**Two Helices on the Surface of Oligoribonuclease: A Case Study**

The surface considered here is built from two helices of the target, oligoribonuclease, and the loop beside them. One helix lines up acidic side chains with small and greasy ones between them. The other offers a polar patch next to an alanine and a phenylalanine. The loop contributes a proline and an arginine. Oligoribonuclease is an enzyme that degrades very short RNA fragments. All structures and outcomes below are computed predictions of interface quality, and no experiment stands behind them.

Target, oligoribonuclease: MSGARMVWIDMEMSGLDPERERILEIAAIVTDGDLEVVAEGPEIVVHQPESVLEAMDDWNKTHHGASGLIERVRASTVSEEEAEARILEFLAAHVAPRTAPLAGNSVHQDRRFLARYMPQLEAFLHYRIVDVSTVKELCGRWYPDAYRGRPNKKNVHRALDDIRESIEELRYYRSAIFR

Binder, starting design: GRFSRDDRREERQLEALAWRIAERIRQLRRRGSAKSRKIARRLARILAYVIYELREARRRRSQ

In silico complex, binder last:
């Protein structure tokens, strides 16, 4: 067995403060311990009221407007609760409760939003994380040639594509700096 | 050393997860809408799996 499976999550949010801001999009992928995809899960746009969208700062309005996410949020009929249940249904098909760490980039921030708005999903995951941003930070400090050779990010703004890029980035680091 | 502290911690975490899901199901059923009932049915299947894993953890500890 290649080790415990990992749950990769990426979210788009209306801002950085989970006390004031909300989830706009969530996606999940399950990999094994060798970073091979076991299953790609749903990519869910979450409906939010206009008051949430209007309260976003200029950066978020511009970013999510340009990606088309704002219009998809308006059109969605899916609540945070329904999105949570769909992600949980996907995860339960592939991992046992409390066994898989949460993986992604700066994923501690995603976890803050999960704890507040999707607490059953947060509690289903193991408490450990696999944070590609930490590996990136150390790569830049200790392996500058490898850092310069890392994969370029494409200009995509969908959560599922961002997850695929995070997985590829970690595969790069595994081969480049974990001997 | 005893085998039991890490096993008891994980068992308690599974119990807490089961309770959390069950409470959310009760809240959704009180709302009564078709959307809430659909969410509750999804969570009920998750709860069944969590309960299965809890029983397996207890069985392993009792051996």
């Amino acid at each position: 067995m290649s080790g415990a499976r990992m749950v990769w999550i990426d979210m788009e949010m209306s801002g950085l403060d989970p006390e004031r801001e909300r989830i706009l999009e969530i996606a999940a992928i399950v990999t094994d311990g060798d970073l091979e995809v076991v299953a790609e899960g749903p990519e869910i746009v979450v409906h939010q009221p206009e008051s949430v969208l209007e309260a976003m700062d200029d950066w978020n309005k511009t970013h999510h407007g340009a990606s088309g996410l704002i219009e998809r949020v308006r059109a969605s009929t899916v609540s945070e609760e329904e999105a949570e249940a769909r992600i949980l249904e996907f995860l339960a098909a592939h991992v046992a409760p409390r066994t898989a760490p949460l993986a992604g980039n700066s994923v501690h921030q995603d976890r803050r939003f999960l704890a507040r708005y999707m607490p059953q999903l947060e509690a289903f995951l193991h408490y450990r994380i696999v944070d590609v941003s930490t590996v990136k930070e150390l790569c830049g400090r200790w392996y500058p040639d490898a850092y310069r050779g890392r994969p370029n990010k494409k200009n995509v703004h969908r959560a599922l594509d961002d997850i695929r890029e995070s997985i590829e980035e970690l595969r790069y680091y595994r081969s480049a700096i974990f001997r | 050393g005893r085998f039991s502290r890490d096993d008891r911690r994980e068992e308690r975490q599974l119990e807490a997860l089961a309770w959390r899901i069950a409470e959310r199901i009760r809240q959704l059923r009180r709302r009564g809408s078709a959307k809430s009932r659909k969410i509750a049915r999804r969570l009920a299947r998750i709860l069944a799996y969590v309960i299965y894993e809890l029983r397996e953890a207890r069985r392993r500890r009792s051996q």

The binder is a minibinder of 63 residues, folded as two helices joined by a short turn. In the starting model, its Leu14, Tyr49 and Val50 lay against the target's Pro97, and its Leu17 and Ile46 reached the target's Phe124. Its basic residues faced acids: Arg24 paired with the target's Glu81 and Glu84, Arg31 with Glu81, and Arg42 and Arg45 with Glu89. Each design below was made from the best design so far.

1. The first design carried three changes: p.Arg24His and p.Arg31Val in the binder's first helix, and p.Tyr49Trp in its second. Once they were made, the predicted interaction with the target was severely undermined, and none was kept. Arg24 and Arg31 had both formed salt bridges with the target's Glu81, while Tyr49 had rested on Ala92, Ala96 and Pro97. The new model was too uncertain for its contacts to be read. A likely factor is the loss of positive charge opposite the acidic helix, though the larger Trp49 cannot be excluded.

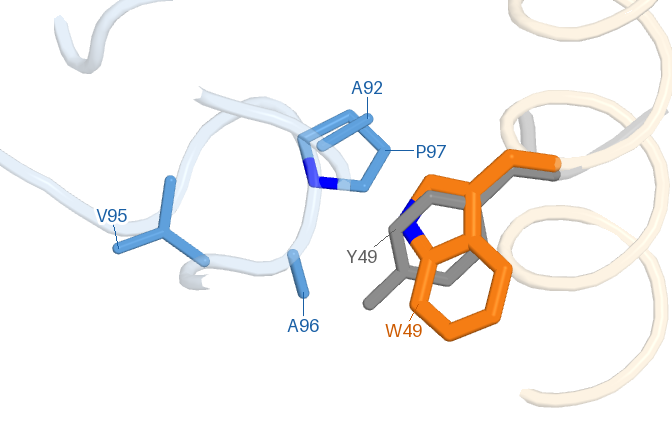
Close-up of p.Tyr49Trp, with the old side chain gray, the new one orange and the target's Ala92, Val95, Ala96 and Pro97 blue. Throughout, dashed lines are the polar contacts of just the one model drawn; the description keeps to bonds found in a majority of the models.

2. The next design had a single change, p.Lys38Glu, in the binder's second helix. Its outcome for engagement of the target was a predicted improvement, and the change was carried forward. Neither Lys38 nor Glu38 held a steady contact with the target, so the contacts do not explain the gain. The binder is rich in arginine and lysine, and an acid here may ease repulsion among them.

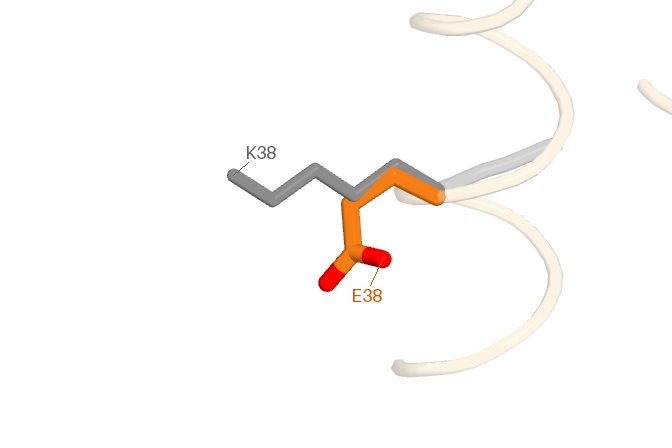
Close-up of p.Lys38Glu, where no target residue lies close enough to be drawn.

3. Two changes in the first helix came next, p.Glu10Met and p.Arg24Glu. By the model's reckoning, this variant was a far weaker binder than the best design so far, and both changes were dropped. Glu10 had made only marginal contact with the target's Arg98. Arg24 had formed a salt bridge with Glu81 and lain against Gln120. The variant's own placement was too uncertain to interpret, but a glutamate at position 24 would be expected to repel the target's acids where arginine had attracted them.

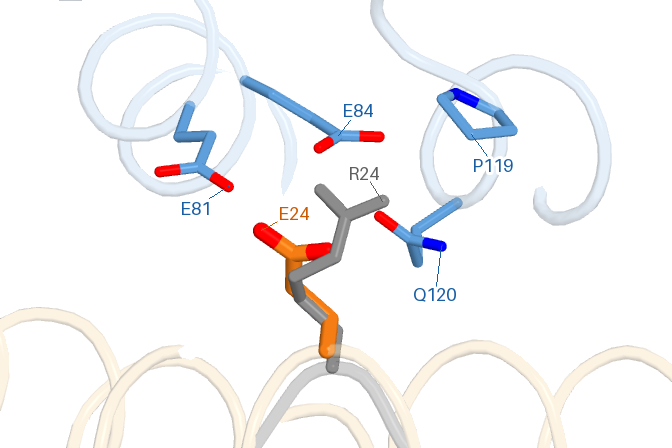
Close-up of p.Arg24Glu, the variant laid onto the earlier design's pose, with the target's Glu81, Glu84, Pro119 and Gln120.

4. This design combined p.Gln13Glu and p.Trp19Ala in the first helix with p.Arg42Ile in the second. Once they were made, the predicted interaction with the target was strengthened, and all three were carried forward. Glu13 kept its contact with the target's Arg98 and added a salt bridge to it. Trp19 had held no steady contact, and neither did Ala19. Arg42 had paired with Glu89 but sat near the like-charged Arg86; Ile42 gave up that salt bridge and rested on Ala85 and Glu89. The new charge pair at Arg98 plausibly helped, but the three changes were not tested separately.

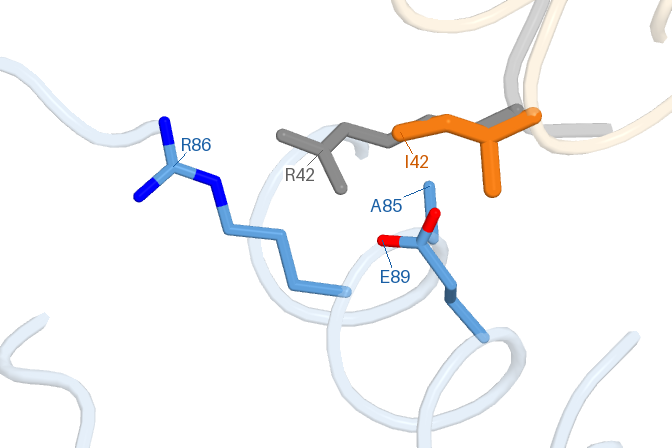
Close-up of p.Arg42Ile, with the target's Ala85, Arg86 and Glu89.

5. Here p.Leu17Asn in the first helix was paired with p.Ile46Met in the second. The outcome for engagement of the target was a large predicted loss, and neither change was kept. Leu17 had covered the target's Ala123 and Phe124, whereas Asn17 made only slight contact with Ala123. Met46 still met Leu88 and Phe124, as Ile46 had. Elsewhere, the binder's Arg9 lost Tyr127 and its Leu14 lost Pro97. The polar Asn17 is the likelier weak point, since it suits a greasy patch poorly, but the pair was tested only together.

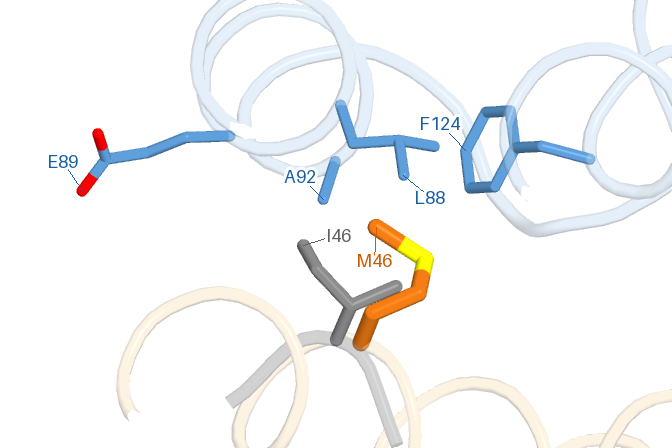
Close-up of p.Ile46Met, with the target's Leu88, Glu89, Ala92 and Phe124.

6. A single change followed in the first helix, p.Glu13Ile. By the model's reckoning, this was a weaker binder than the best design so far, and Glu13 stayed. Ile13 still touched the target's Arg98 but could not form the salt bridge that Glu13 had made. The binder's Glu10 picked up a salt bridge to Arg98 instead, while Leu14 lost Pro97 and Arg24 lost Gln120. An uncharged side chain appears to use Arg98 less well from this position.

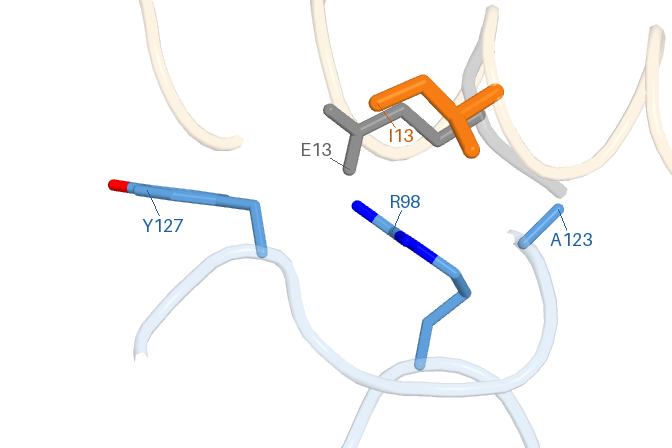
Close-up of p.Glu13Ile, with the target's Arg98, Ala123 and Tyr127.

7. The changes here were p.Arg20Gln in the first helix and p.Leu43Glu in the second. Once they were made, the predicted interaction with the target was preserved about as in the best design so far, which remained in place. Gln20 kept the contacts of Arg20 with the target's Pro119 and Gln120, adding a hydrogen bond to the backbone of Gln120. Glu43 rested on Ala85 and hydrogen-bonded to Gln120, where Leu43 had made only slight contacts. Against this, Arg9 lost Tyr127 and Ile46 lost Phe124, so new polar contacts may simply have offset lost ones.

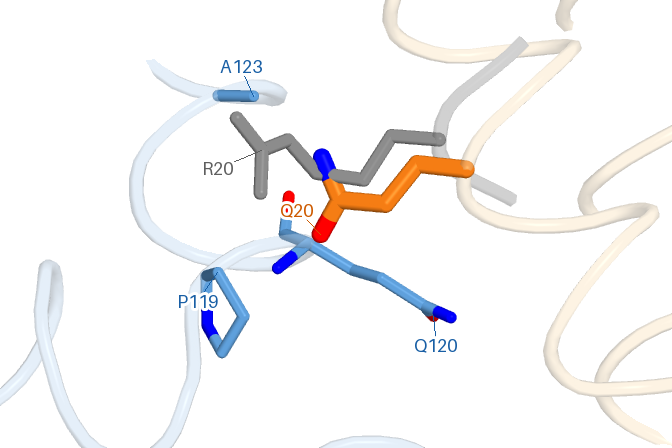
Close-up of p.Arg20Gln, with the target's Pro119, Gln120 and Ala123.

8. This design joined p.Leu17Glu in the first helix to p.Ile39Val and p.Tyr49Glu in the second. The outcome for engagement of the target was a large predicted loss, and all three were dropped. The binder shifted on the surface. Leu17 had covered Ala123 and Phe124; Glu17 instead paired with the target's Arg98 and came near the like-charged Glu122. Val39 kept only faint contacts, with Ala85 and Glu89, and Glu49 left Ala92, Ala96 and Pro97 for Arg98. Glu13 lost its own salt bridge to Arg98. Putting acids where greasy contacts had been probably contributed, though no single change can be blamed.

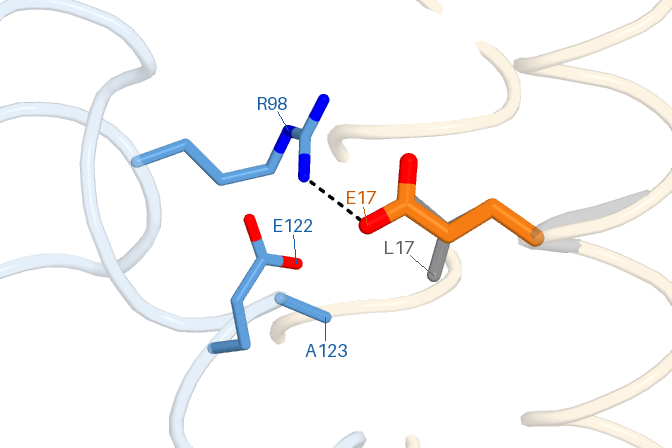
Close-up of p.Leu17Glu, the old binder laid onto the new pose, with the target's Arg98, Glu122 and Ala123.

9. Three changes were made together: p.Leu14Lys and p.Arg24Lys in the first helix, and p.Leu43Ser in the second. By the model's reckoning, this was a far weaker binder than the best design so far, and none was kept. Lys24 reproduced the contacts of Arg24, a salt bridge to the target's Glu81 and a surface against Gln120. Lys14 still touched Arg98 but lost Pro97, and Ser43 kept only a slight contact with Ala85. Suspicion falls on Lys14, which brings a positive charge to an arginine, but the three were not separated.

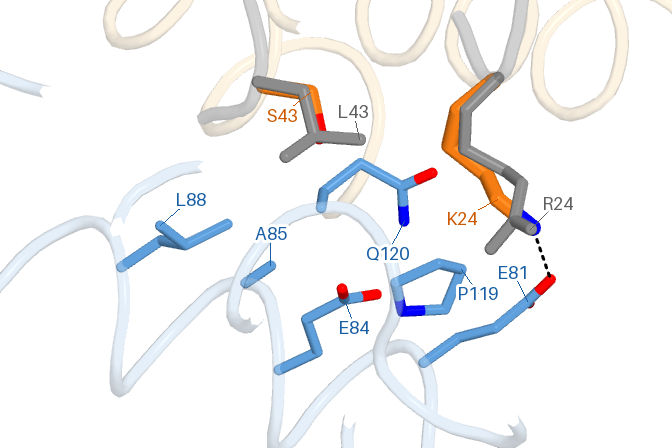
Close-up of p.Arg24Lys and p.Leu43Ser, with the target's Glu81, Glu84, Ala85, Leu88, Pro119 and Gln120.

10. The changes in this design were p.Arg9Met, near the start of the first helix, and p.Lys35Trp, early in the second. Once they were made, the predicted interaction with the target was severely undermined, and both were dropped. Arg9 had lain against the target's Tyr127, and Lys35 had formed a salt bridge with Glu82. No trustworthy placement came out of the model, so the new contacts are unknown. Trp35 cannot supply the positive charge that Glu82 had been paired with, which may be part of the cause.

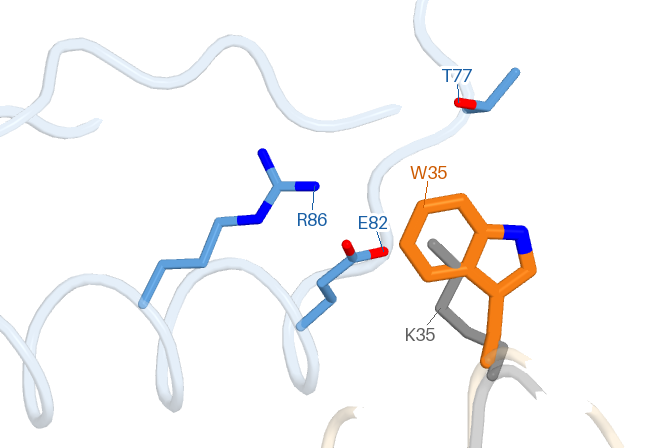
Close-up of p.Lys35Trp, with the target's Thr77, Glu82 and Arg86.

11. This design paired p.Arg24Lys in the first helix with p.Glu53Ser in the second. The outcome for engagement of the target was a predicted improvement, and both changes were carried forward. Lys24 kept the salt bridge to the target's Glu81 and the contact with Gln120, and also lay along Glu81. Ser53 stayed against Pro97, as Glu53 had, and the binder's Tyr49 gained Val95. A small, uncharged residue may suit Pro97 better than an acid, but the gain belongs to the pair.

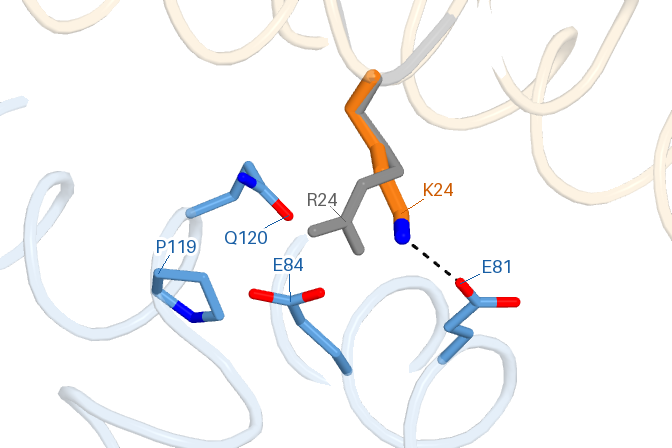
Close-up of p.Arg24Lys, with the target's Glu81, Glu84, Pro119 and Gln120.

12. A single change was made near the end of the first helix, p.Leu28Asn. By the model's reckoning, this was a weaker binder than the best design so far, and Leu28 was retained. Leu28 had only grazed the target's Glu81, whereas Asn28 formed a hydrogen bond with it. Lys35 also gained a hydrogen bond to the backbone of Thr77, and Ile39 gained Ala85. The contacts therefore do not explain the loss; Leu28 may matter more to the packing of the binder's own helices.

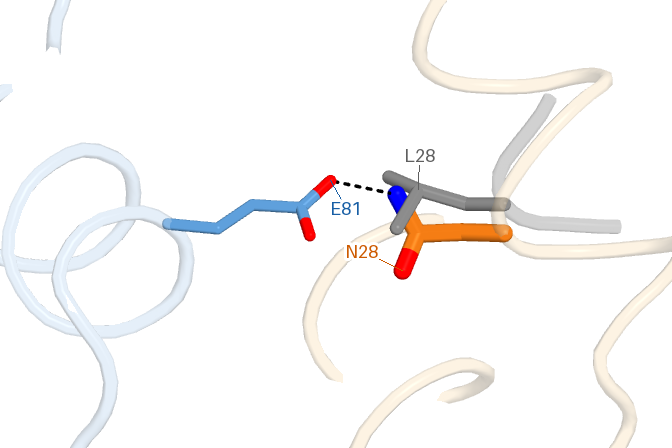
Close-up of p.Leu28Asn, with the target's Glu81.

13. The changes here were p.Glu10Tyr and p.Arg30Lys in the first helix and p.Tyr49Val in the second. Once they were made, the predicted interaction with the target was preserved about as in the best design so far, which was left unchanged. Tyr10 gained a hydrogen bond to the backbone of the target's Pro97 and lay against Arg98 and Thr99. Val49 kept Ala92 but lost Val95, Ala96 and Pro97. Position 30 held no steady contact before or after. The new tyrosine may have made up for the smaller Val49.

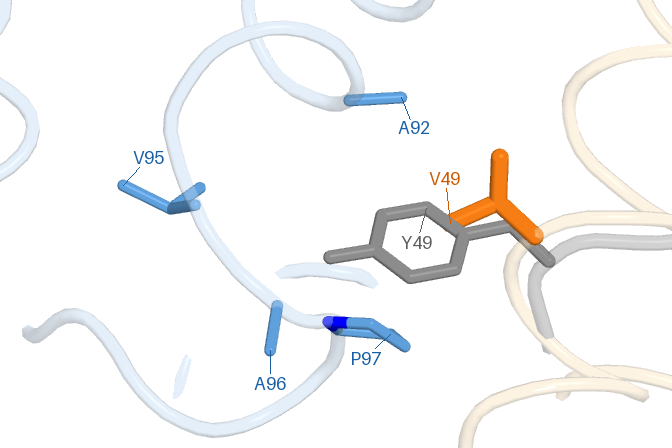
Close-up of p.Tyr49Val, with the target's Ala92, Val95, Ala96 and Pro97.

14. One change was made in the second helix, p.Ile46Thr. Its outcome for engagement of the target was predicted to be essentially no change, and Ile46 was kept. Thr46 still met the target's Leu88 but lost Phe124. Tyr49 gained a hydrogen bond to the backbone of Val95, while Lys35 no longer lay against Glu82. The shorter, more polar threonine seems to be tolerated here.

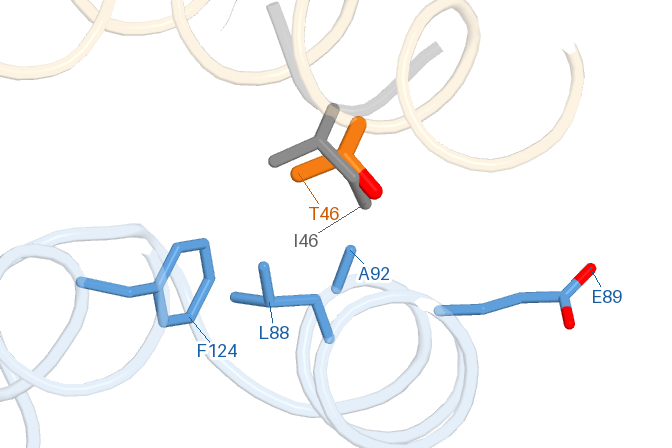
Close-up of p.Ile46Thr, with the target's Leu88, Glu89, Ala92 and Phe124.

15. The single change p.Ser53Lys lay further along the second helix. By the model's reckoning, this variant was about as good a binder as the best design so far, and Ser53 was kept. Lys53 remained against the target's Pro97, as Ser53 had, though Tyr49 lost Val95. Proline carries no charge to attract or repel lysine, which fits the small effect.

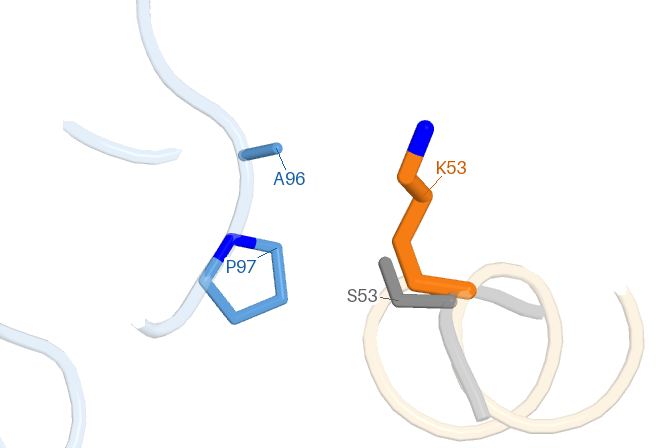
Close-up of p.Ser53Lys, with the target's Ala96 and Pro97.

16. This design combined p.Ser4Thr near the start of the chain, p.Leu28Asn in the first helix and p.Ala34Pro at the start of the second. Once they were made, the predicted interaction with the target was undermined, and none was kept. Asn28 again hydrogen-bonded to the target's Glu81, in place of Leu28's light touch. Positions 4 and 34 held no steady contact before or after. The contacts again leave the loss unexplained, although p.Leu28Asn had also been unfavorable alone.

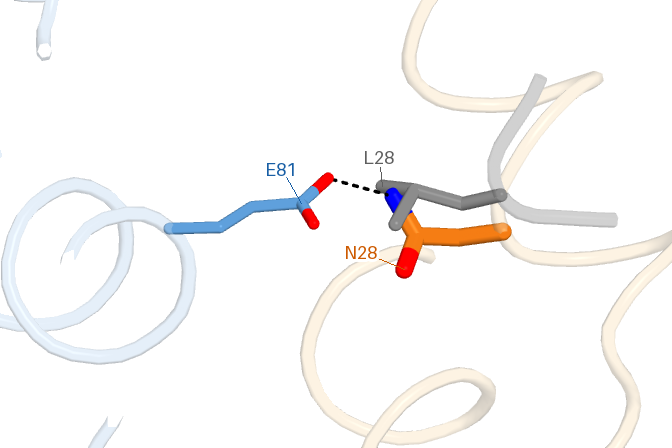
Close-up of p.Leu28Asn, with the target's Glu81.

The best design overall was therefore the one that added p.Arg24Lys and p.Glu53Ser to p.Lys38Glu, p.Gln13Glu, p.Trp19Ala and p.Arg42Ile. It was predicted to be far better than the starting design, with a confidently modelled interface.

Final binder: GRFSRDDRREERELEALAARIAEKIRQLRRRGSAKSREIARILARILAYVIYSLREARRRRSQ

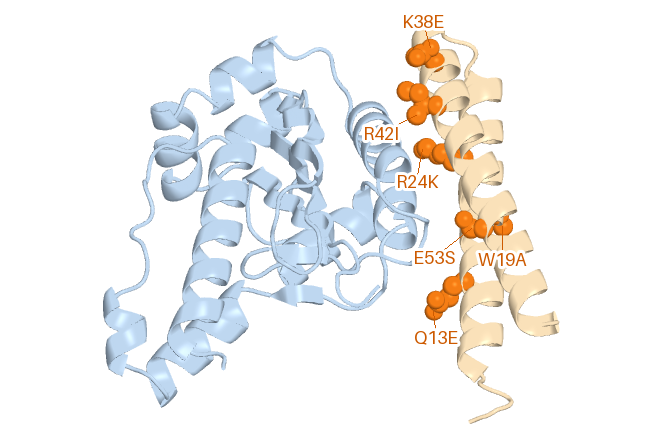
The whole final complex, target pale blue and binder pale orange, with the side chains that differ from the starting design as orange spheres.

What this target wants from a binder, as far as the predictions go, is basic residues toward its acidic helix, greasy ones toward Phe124 and Pro97, and an acid at Arg98. The clearest case is binder position 13, where glutamate was favored over isoleucine in a direct test. Position 24 is best kept basic: lysine held the contact with Glu81, while the designs with histidine or glutamate there fared far worse, always alongside other changes. Lysine at 35 and arginines at 31 and 45 also pair with the acidic helix in the final model.

Leucine at 17 is the prudent choice against Ala123 and Phe124, since both polar replacements came in designs with large predicted losses. Leucine at 14 suits Pro97, though its one replacement was not isolated. Position 46 is more forgiving, as threonine did about as well as isoleucine. Tyrosine at 49 covers the Ala92 to Pro97 stretch well; valine passed only in company, and tryptophan and glutamate appeared only in designs that fared far worse. Position 53 accepts serine or lysine.

The predictions advise against acids facing Glu81, and against polar or charged residues in the greasy patch at position 17. They also favor leaving Leu28 alone, even though asparagine there gains a hydrogen bond. That result and p.Lys38Glu carry the same lesson: contacts with the target are only part of what makes a design look better.